# Side-chain swaps in a nanobody against a response regulator receiver domain

The target is a response regulator receiver domain-containing protein from the Chryseobacterium group.

Target sequence: MKTIFILEDEDSIRDLLNVLFSIEGYKILEVSTVSDFNRLHGTVDVDLYILDVLLPDGSGIDVCNNLKKNGCSETPILMMSAHAKTIEIDKMCDPNAFISKPFDIDDLLASVRNLIGPA

Starting nanobody, numbered sequentially along the chain: EVQLVESGGGVVQPGGSLRLSCAASGFTLGEKTMSWVRQAPGKGPEWVSSILSRIDYTLYADSVKGRFTISRDNSKNTLYLQMNSLRPEDTALYYCARDFGSPRSPNFGVSSQGTLVTVSS

Predicted structure:
């Protein structure tokens, strides 16, 4: 069973993605802050990280860089942002995919399937 | 021009029912995953329900499961939300959206303006 770890502070997005990905057969771990991410990271094997760039207590870009630096370099990272264009994100960390907010739900599903395949 | 126009809001008593409609133009509604989102006074947006693109598979938030039904009529290019057994906590501005993320997206026509549902005795 593949596990998706989601770092997103907007309740509506987390609620939708939890139900949507659970029906697809993925296991979901979700948090709304960088501190909760750091507390729970490493407690389970993760197949995909979905990270928002702007969080109430930090930056998903820093989380992305820390993951790449700390031995999670082969685990795909999908970044979500209203803040910066894809080119800026690529320069600041090295995510495997990028989705702009507001996003097309069908495009997000396609990106997840392209990165890690079906559950 | 892409537009979403909603209707059907109003004031009802607890236990009552309302049916919201969201008419789409400028794109084929059945080819996109569509959502209902609500925002209560003083709160952030809350996802309510979605219907998946090209199929009639439906998703619901726990808070509305069993009481609300999302549907669409592709011949009318219209999305519906049937709301039954309404509670005061369902009071909110309800809007439909094609794209998801930020409430009140600045993208013209990708979400509706909203229709107010008030549930009070």
């Amino acid at each position: 069973m593949k596990t998706i770890f989601i770092l997103e502070d907007e309740d509506s997005i987390r609620d939708l993605l939890n139900v949507l990905f659970s029906i697809e057969g993925y296991k979901i771990l979700e948090v709304s802050t960088v501190s909760d991410f750091n507390r729970l990271h490493g407690t389970v094997d993760v197949d995909l990280y979905i990270l928002d760039v702007l969080l109430p207590d930090g930056s998903g870009i820093d989380v992305c860089n820390n993951l790449k630096k700390n031995g999670c370099s082969e685990t795909p990272i999908l970044m979500m942002s209203a803040h910066a264009k894809t080119i800026e994100i690529d320069k600041m960390c090295d995510p495997n995919a990028f989705i702009s907010k507001p996003f097309d739900i069908d495009d997000l599903l396609a990106s997840v399937r392209n990165l890690i395949g079906p559950a | 021009e892409v537009q979403l126009v909603e209707s059907g809001g109003g004031v009802v008593q607890p236990g009552g029912s309302l049916r919201l409609s969201c008419a789409a133009s400028g794109f084929t509604l059945g080819e996109k995953t569509m959502s209902w989102v609500r925002q209560a006074p003083g709160k952030g947006p809350e996802w309510v329900s979605s219907i998946l693109s090209r199929i009639d598979y439906t998703l619901y938030a726990d808070s509305v499961k069993g009481r609300f039904t999302i549907s669409r009529d592709n011949s009318k290019n219209t999305l519906y939300l049937q709301m039954n057994s309404l509670r005061p906590e369902d009071t909110a501005l309800y809007y439909c959206a094609r794209d998801f993320g930020s409430p009140r997206s600045p993208n013209f026509g990708v979400s509706s303006q909203g229709t107010l549902v008030t549930v009070s005795s």

All structures and binding changes here are computed predictions, not experimental observations.

## G101→L + P103→N + N107→Y

In the starting binder, our first baseline, G101 grazes target E10, I13 and P102, while P103 brushes target E10 and N107 target P102. With these swaps, predicted association is strongly disfavored. No reliable pose emerges; one possibility is that leucine crowds a spot suited to glycine.

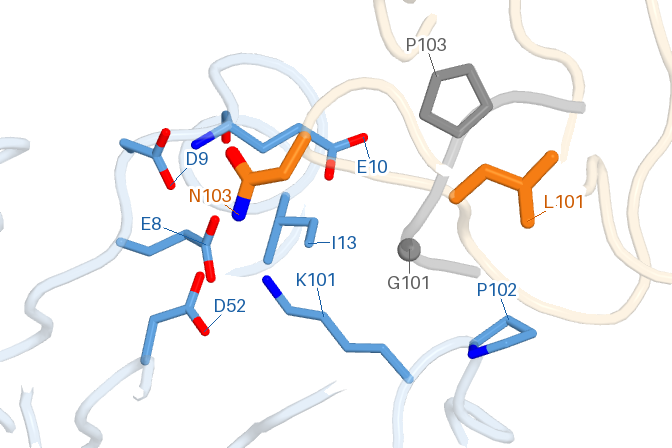
P103→N and G101→L overlaid on the earlier pose near target E10, I13 and P102, with old side chains gray, new ones orange and target residues blue. Throughout, dashed lines are the polar contacts of just the one model drawn; a bond that most other predictions lack is treated as absent in the text.

## T58→A + G101→F + G109→S

Binder T58 and G109 have no steady target contact, whereas G101 lies lightly against target E10, I13 and P102. This variant is likely a major setback. Its placement is uncertain, and the bulky ring at 101 is a plausible but unisolated cause.

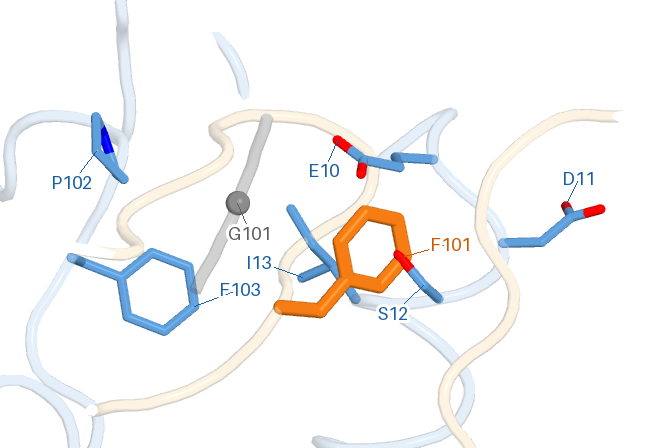
G101→F overlaid on the earlier pose near target E10, I13 and P102.

## T33→R

Binder T33 rests against target I105 and hydrogen-bonds to D106, including through backbone. Against the baseline, arginine is predicted to be far worse. No dependable pose results. Although its charge complements target D106, arginine is probably too long for this site.

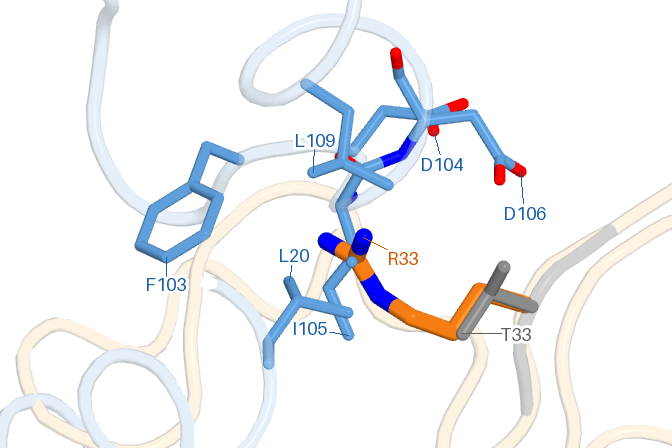
T33→R overlaid on the earlier pose near target I105 and D106.

## D56→P + P106→A + N107→G

Of these binder residues, only N107 reaches the target, skimming its P102. Under these swaps, modelled binding is much worse, with no clear docking. The contacts do not explain this, though changes involving proline and glycine may reshape the loops.

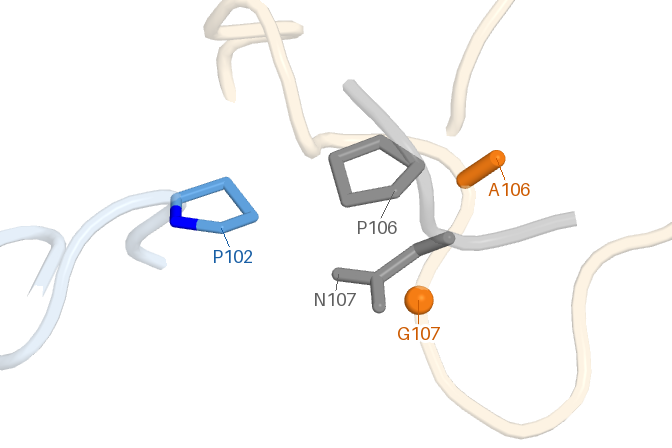
N107→G and P106→A beside target P102.

## L52→W

Binder L52 just reaches target L20. Incorporating tryptophan is expected to reduce affinity sharply. The variant has no convincing pose, suggesting that a light contact need not mean there is room for a large ring.

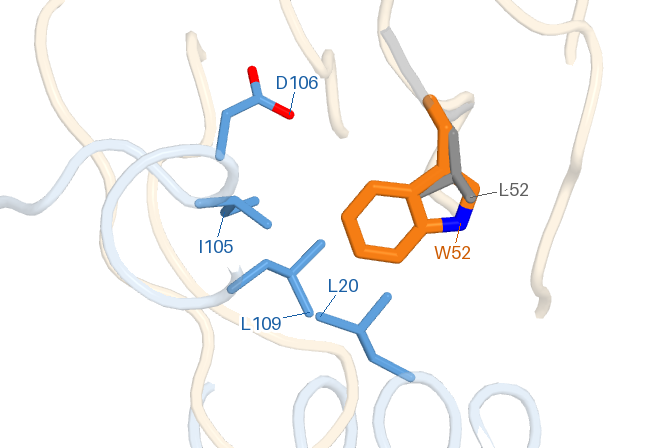
L52→W overlaid on the earlier pose near target L20, I105 and L109.

## T33→I

Binder T33 offers packing to target I105 and hydrogen bonding to D106. With isoleucine, the predicted interaction is badly undermined and the pose uncertain. Isoleucine keeps threonine's branching but is larger and lacks the hydroxyl, so the site probably prefers a small hydrogen-bond donor.

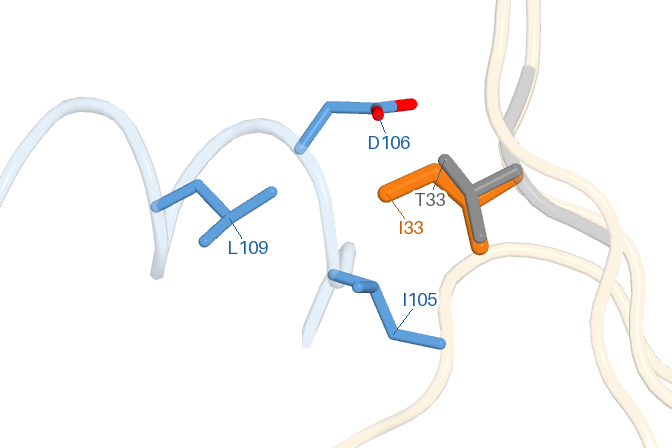
T33→I overlaid on the earlier pose near target I105, D106 and L109.

## N107→Q

Binder N107 makes glancing contact with target P102. For the binder carrying glutamine, predicted association is favored over the baseline. Q107 keeps the amide on a longer arm but has no steady target contact, so the contacts leave the gain unexplained. This variant becomes the baseline.

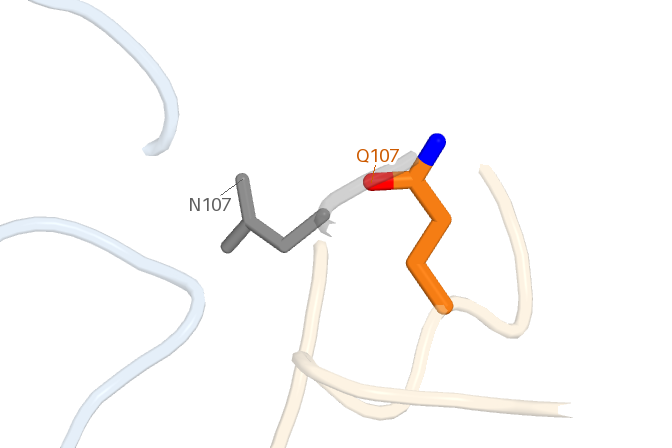
N107→Q with the old binder overlaid on the new pose, and no target residue close enough to draw.

## F100→S + P103→G + G109→S

Binder F100 nestles among target S12, I13, L16, F103 and I105, and its backbone hydrogen-bonds to that of F103. Binder P103 and G109 graze target E10 and P102, respectively. The combination is likely a severe setback. No trustworthy pose remains, and losing the ring's hydrophobic packing is the leading suspect.

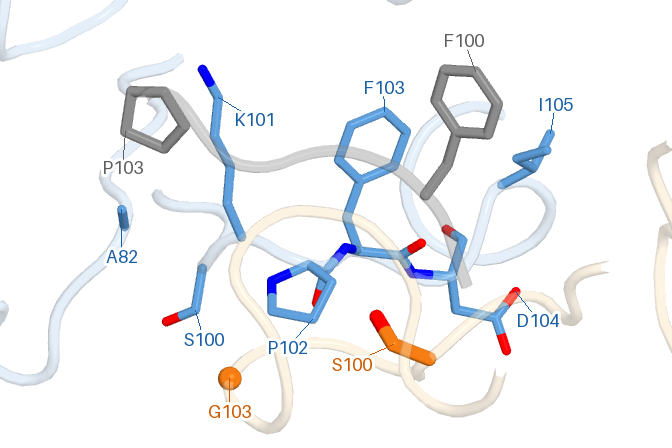
F100→S and P103→G overlaid on the earlier pose near target P102, F103 and I105.

## S53→G

Binder S53 hydrogen-bonds to target D106. Glycine versus the baseline comes out far worse in the prediction, with no settled pose. The swap removes a hydroxyl and loosens the backbone, and either could weaken the hold on this acidic residue.

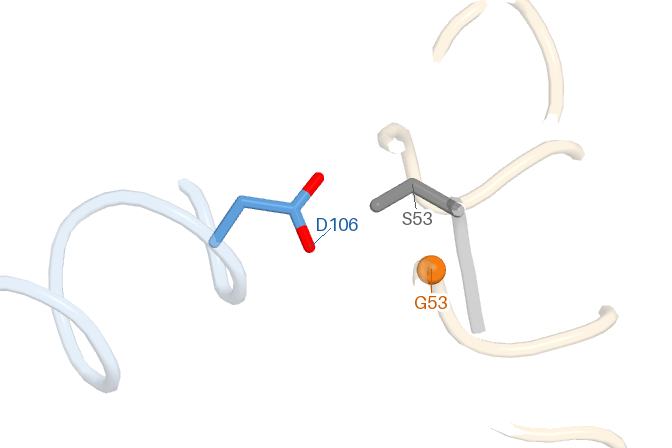
S53→G beside target D106.

## L52→I + D99→K + G101→L

Binder L52 brushes target L20 and E24, and binder G101 skims target E10, I13 and P102. Binder D99 presses against target P102 and F103, close to the like-charged D104. Under these swaps, computed binding is much worse and the placement unclear. Lysine should relieve the charge repulsion, but its length or the bulk at 101 may outweigh that.

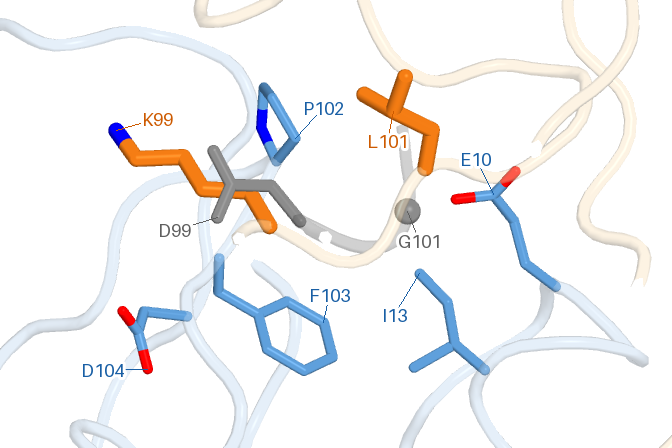
D99→K and G101→L near target I13, P102, F103 and D104.

## F100→G

The ring of binder F100 sits against the target's nonpolar I13, L16, F103 and I105. Incorporating glycine is expected to cut affinity steeply. No reliable complex forms in the prediction, probably because nothing is left to cover that patch.

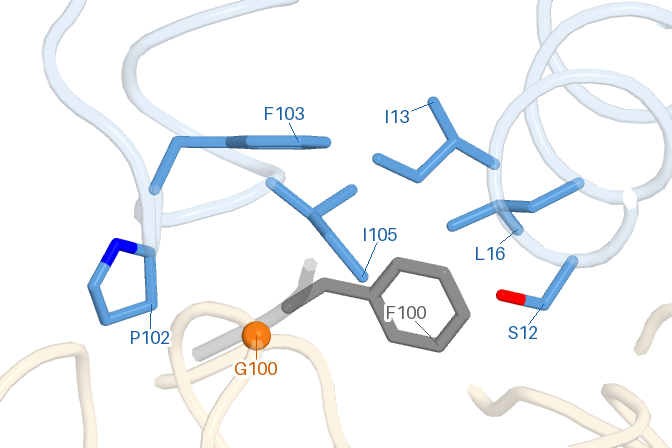
F100→G overlaid on the earlier pose near target I13, L16, F103 and I105.

## F100→M

Here a flexible nonpolar chain replaces binder F100 on the same target patch. Due to this swap, the modelled interaction is severely undermined, with no credible pose. Hydrophobicity alone seems insufficient; the broad, rigid ring probably matters.

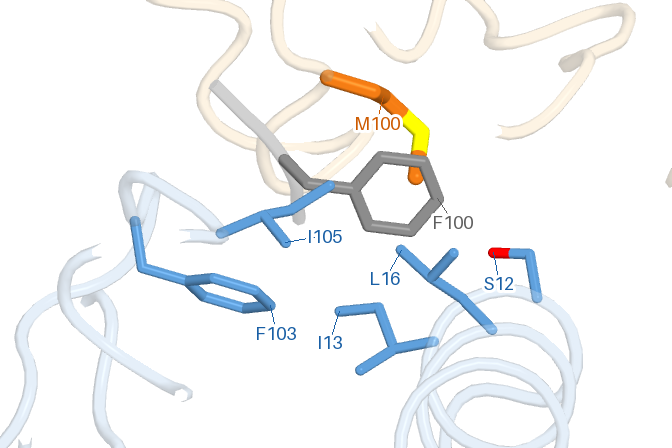
F100→M among target S12, I13, L16, F103 and I105.

## S53→Y + F100→W + G109→H

Binder S53 bonds to target D106, binder F100 covers the patch around target L16, and binder G109 grazes target P102. With all three enlarged, predicted association is heavily disfavored. The docking is unresolved, and crowding is plausible, though no single swap can be blamed.

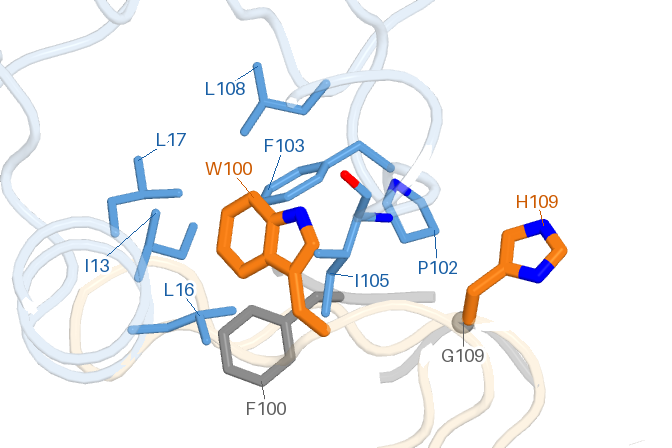
F100→W and G109→H overlaid on the earlier pose near target L16, P102 and F103.

## Y57→A

Binder Y57 leans on target I23, in a helix. Alanine is likely an improvement. A57 only brushes that residue, but binder L52 now packs against target L20, so removing the ring may let neighboring surfaces settle closer. The swap joins N107→Q in the baseline.

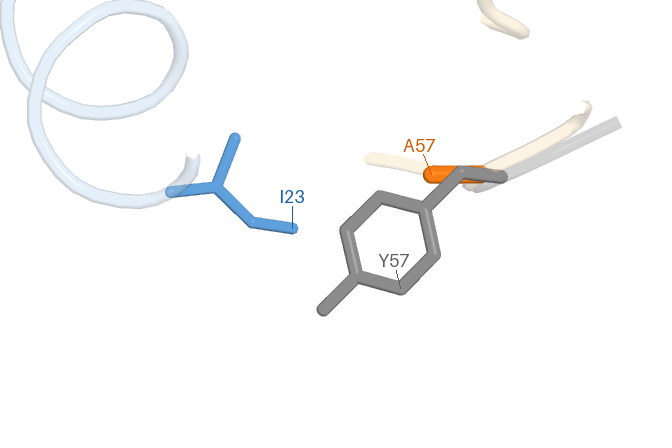
Y57→A beside target I23.

## T33→S

Binder T33 still meets target I105 and hydrogen-bonds to D106. Against the baseline, serine is predicted to be about equivalent. S33 keeps those contacts, consistent with the hydroxyl mattering more than the methyl.

Elsewhere, binder W47 gains a backbone hydrogen bond to target S12, while packing is lost between binder D99 and target F103, and between binder F100 and target I105. These shifts may cancel out. The baseline keeps threonine.

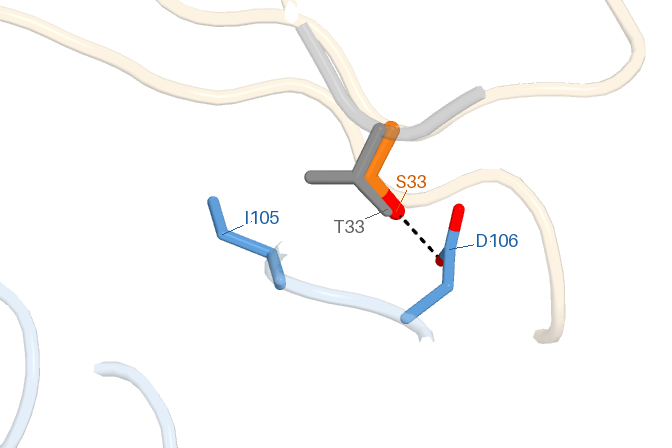
T33→S beside target I105 and D106.

## P106→A

Binder P106 has no lasting contact with the target. Under this swap, predicted binding is essentially unaffected. Alanine makes no steady contact either, and the loop seems not to need proline here. The baseline is unchanged.

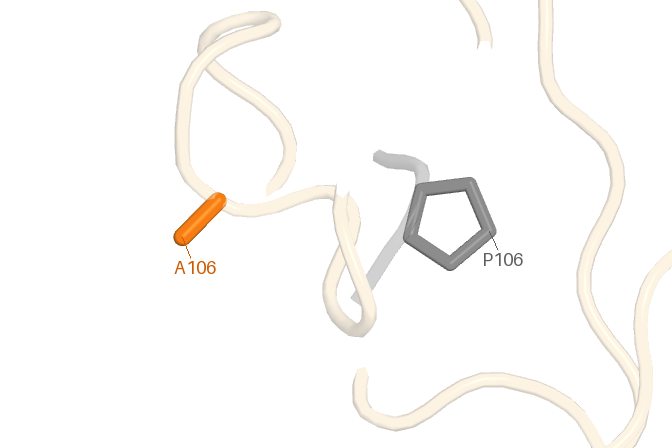
P106→A with the old binder overlaid on the new pose, and no target residue close enough to draw.

## E31→R + S53→H + G101→I

Binder E31 grazes target D106, to which binder S53 hydrogen-bonds. Binder G101 skims target E10, I13, P102 and F103. Incorporating these swaps is expected to reduce affinity greatly, and no firm pose appears. Added bulk at 53 or 101 may be responsible, but neither is isolated.

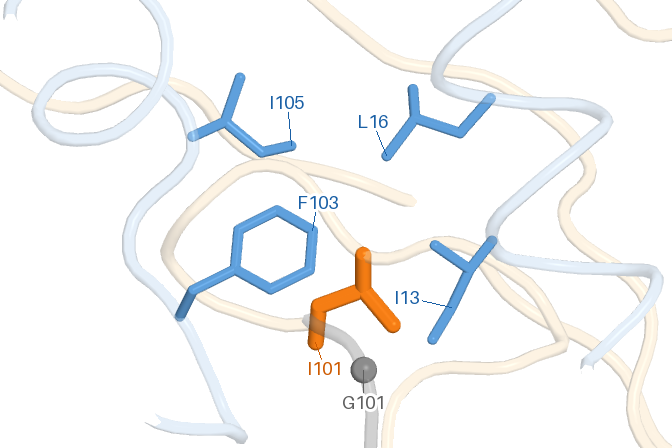
G101→I overlaid on the earlier pose near target I13, L16, F103 and I105.

## T33→S + L52→I + R104→H

Binder T33 engages target I105 and D106, binder L52 lies against target L20, and binder R104 has no steady partner on the target. Due to these swaps, the predicted interaction is reinforced, and the variant becomes the baseline.

S33 preserves threonine's contacts, I52 reaches target I105 as well as L20, and H104 stays out of steady contact. Binder S53 loses its hydrogen bond to target D106, but binder R54 gains a backbone hydrogen bond there and packs against target D106 and L109. Isoleucine's different branching may seat this loop better against the helix. Since T33→S alone is neutral, the gain probably needs at least one of the other swaps.

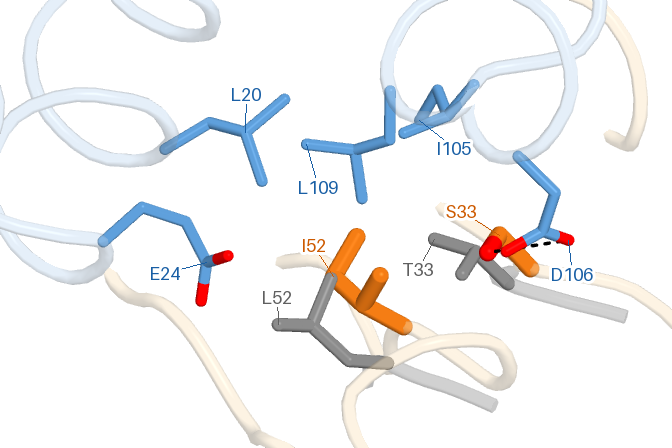
T33→S and L52→I near target L20, I105, D106 and L109.

## The design with T33→S + L52→I + Y57→A + R104→H + N107→Q

This last baseline is the best design overall, predicted to bind far better than the start and with a confidently modelled interface.

Final sequence: EVQLVESGGGVVQPGGSLRLSCAASGFTLGEKSMSWVRQAPGKGPEWVSSIISRIDATLYADSVKGRFTISRDNSKNTLYLQMNSLRPEDTALYYCARDFGSPHSPQFGVSSQGTLVTVSS

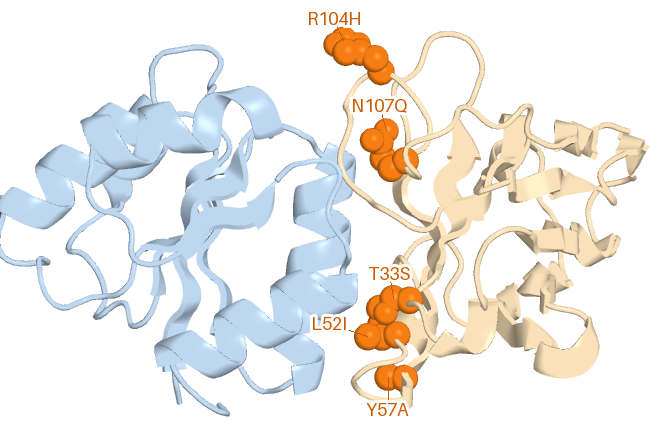
The whole final complex, with the target pale blue, the binder pale orange and side chains that differ from the start as orange spheres.

## What this target wants from a binder

The predictions favor phenylalanine at binder position 100, covering target S12, I13, L16, F103 and I105 and pairing with the backbone of F103. Binder W47 and L59, never swapped, extend the packing along the target helix from S12 to I23. A medium-sized aliphatic residue suits binder position 52, where isoleucine bridges target L20 and I105.

Around target D106, the predictions favor a small hydroxyl side chain at binder position 33, serine at 53 and a backbone hydrogen bond involving R54. Binder K32 forms a salt bridge with target D104, and binder I55 meets target E24 and L109. Binder D99 packs against target P102 and F103 despite the nearby like charge. At the binder's edge, alanine is preferred to tyrosine at 57, and glutamine to asparagine at 107.

The predictions argue against arginine or isoleucine at binder position 33, tryptophan at 52, glycine at 53, and glycine or methionine at 100. Keeping binder G101 also looks prudent, although every variant that enlarges it carries other swaps too.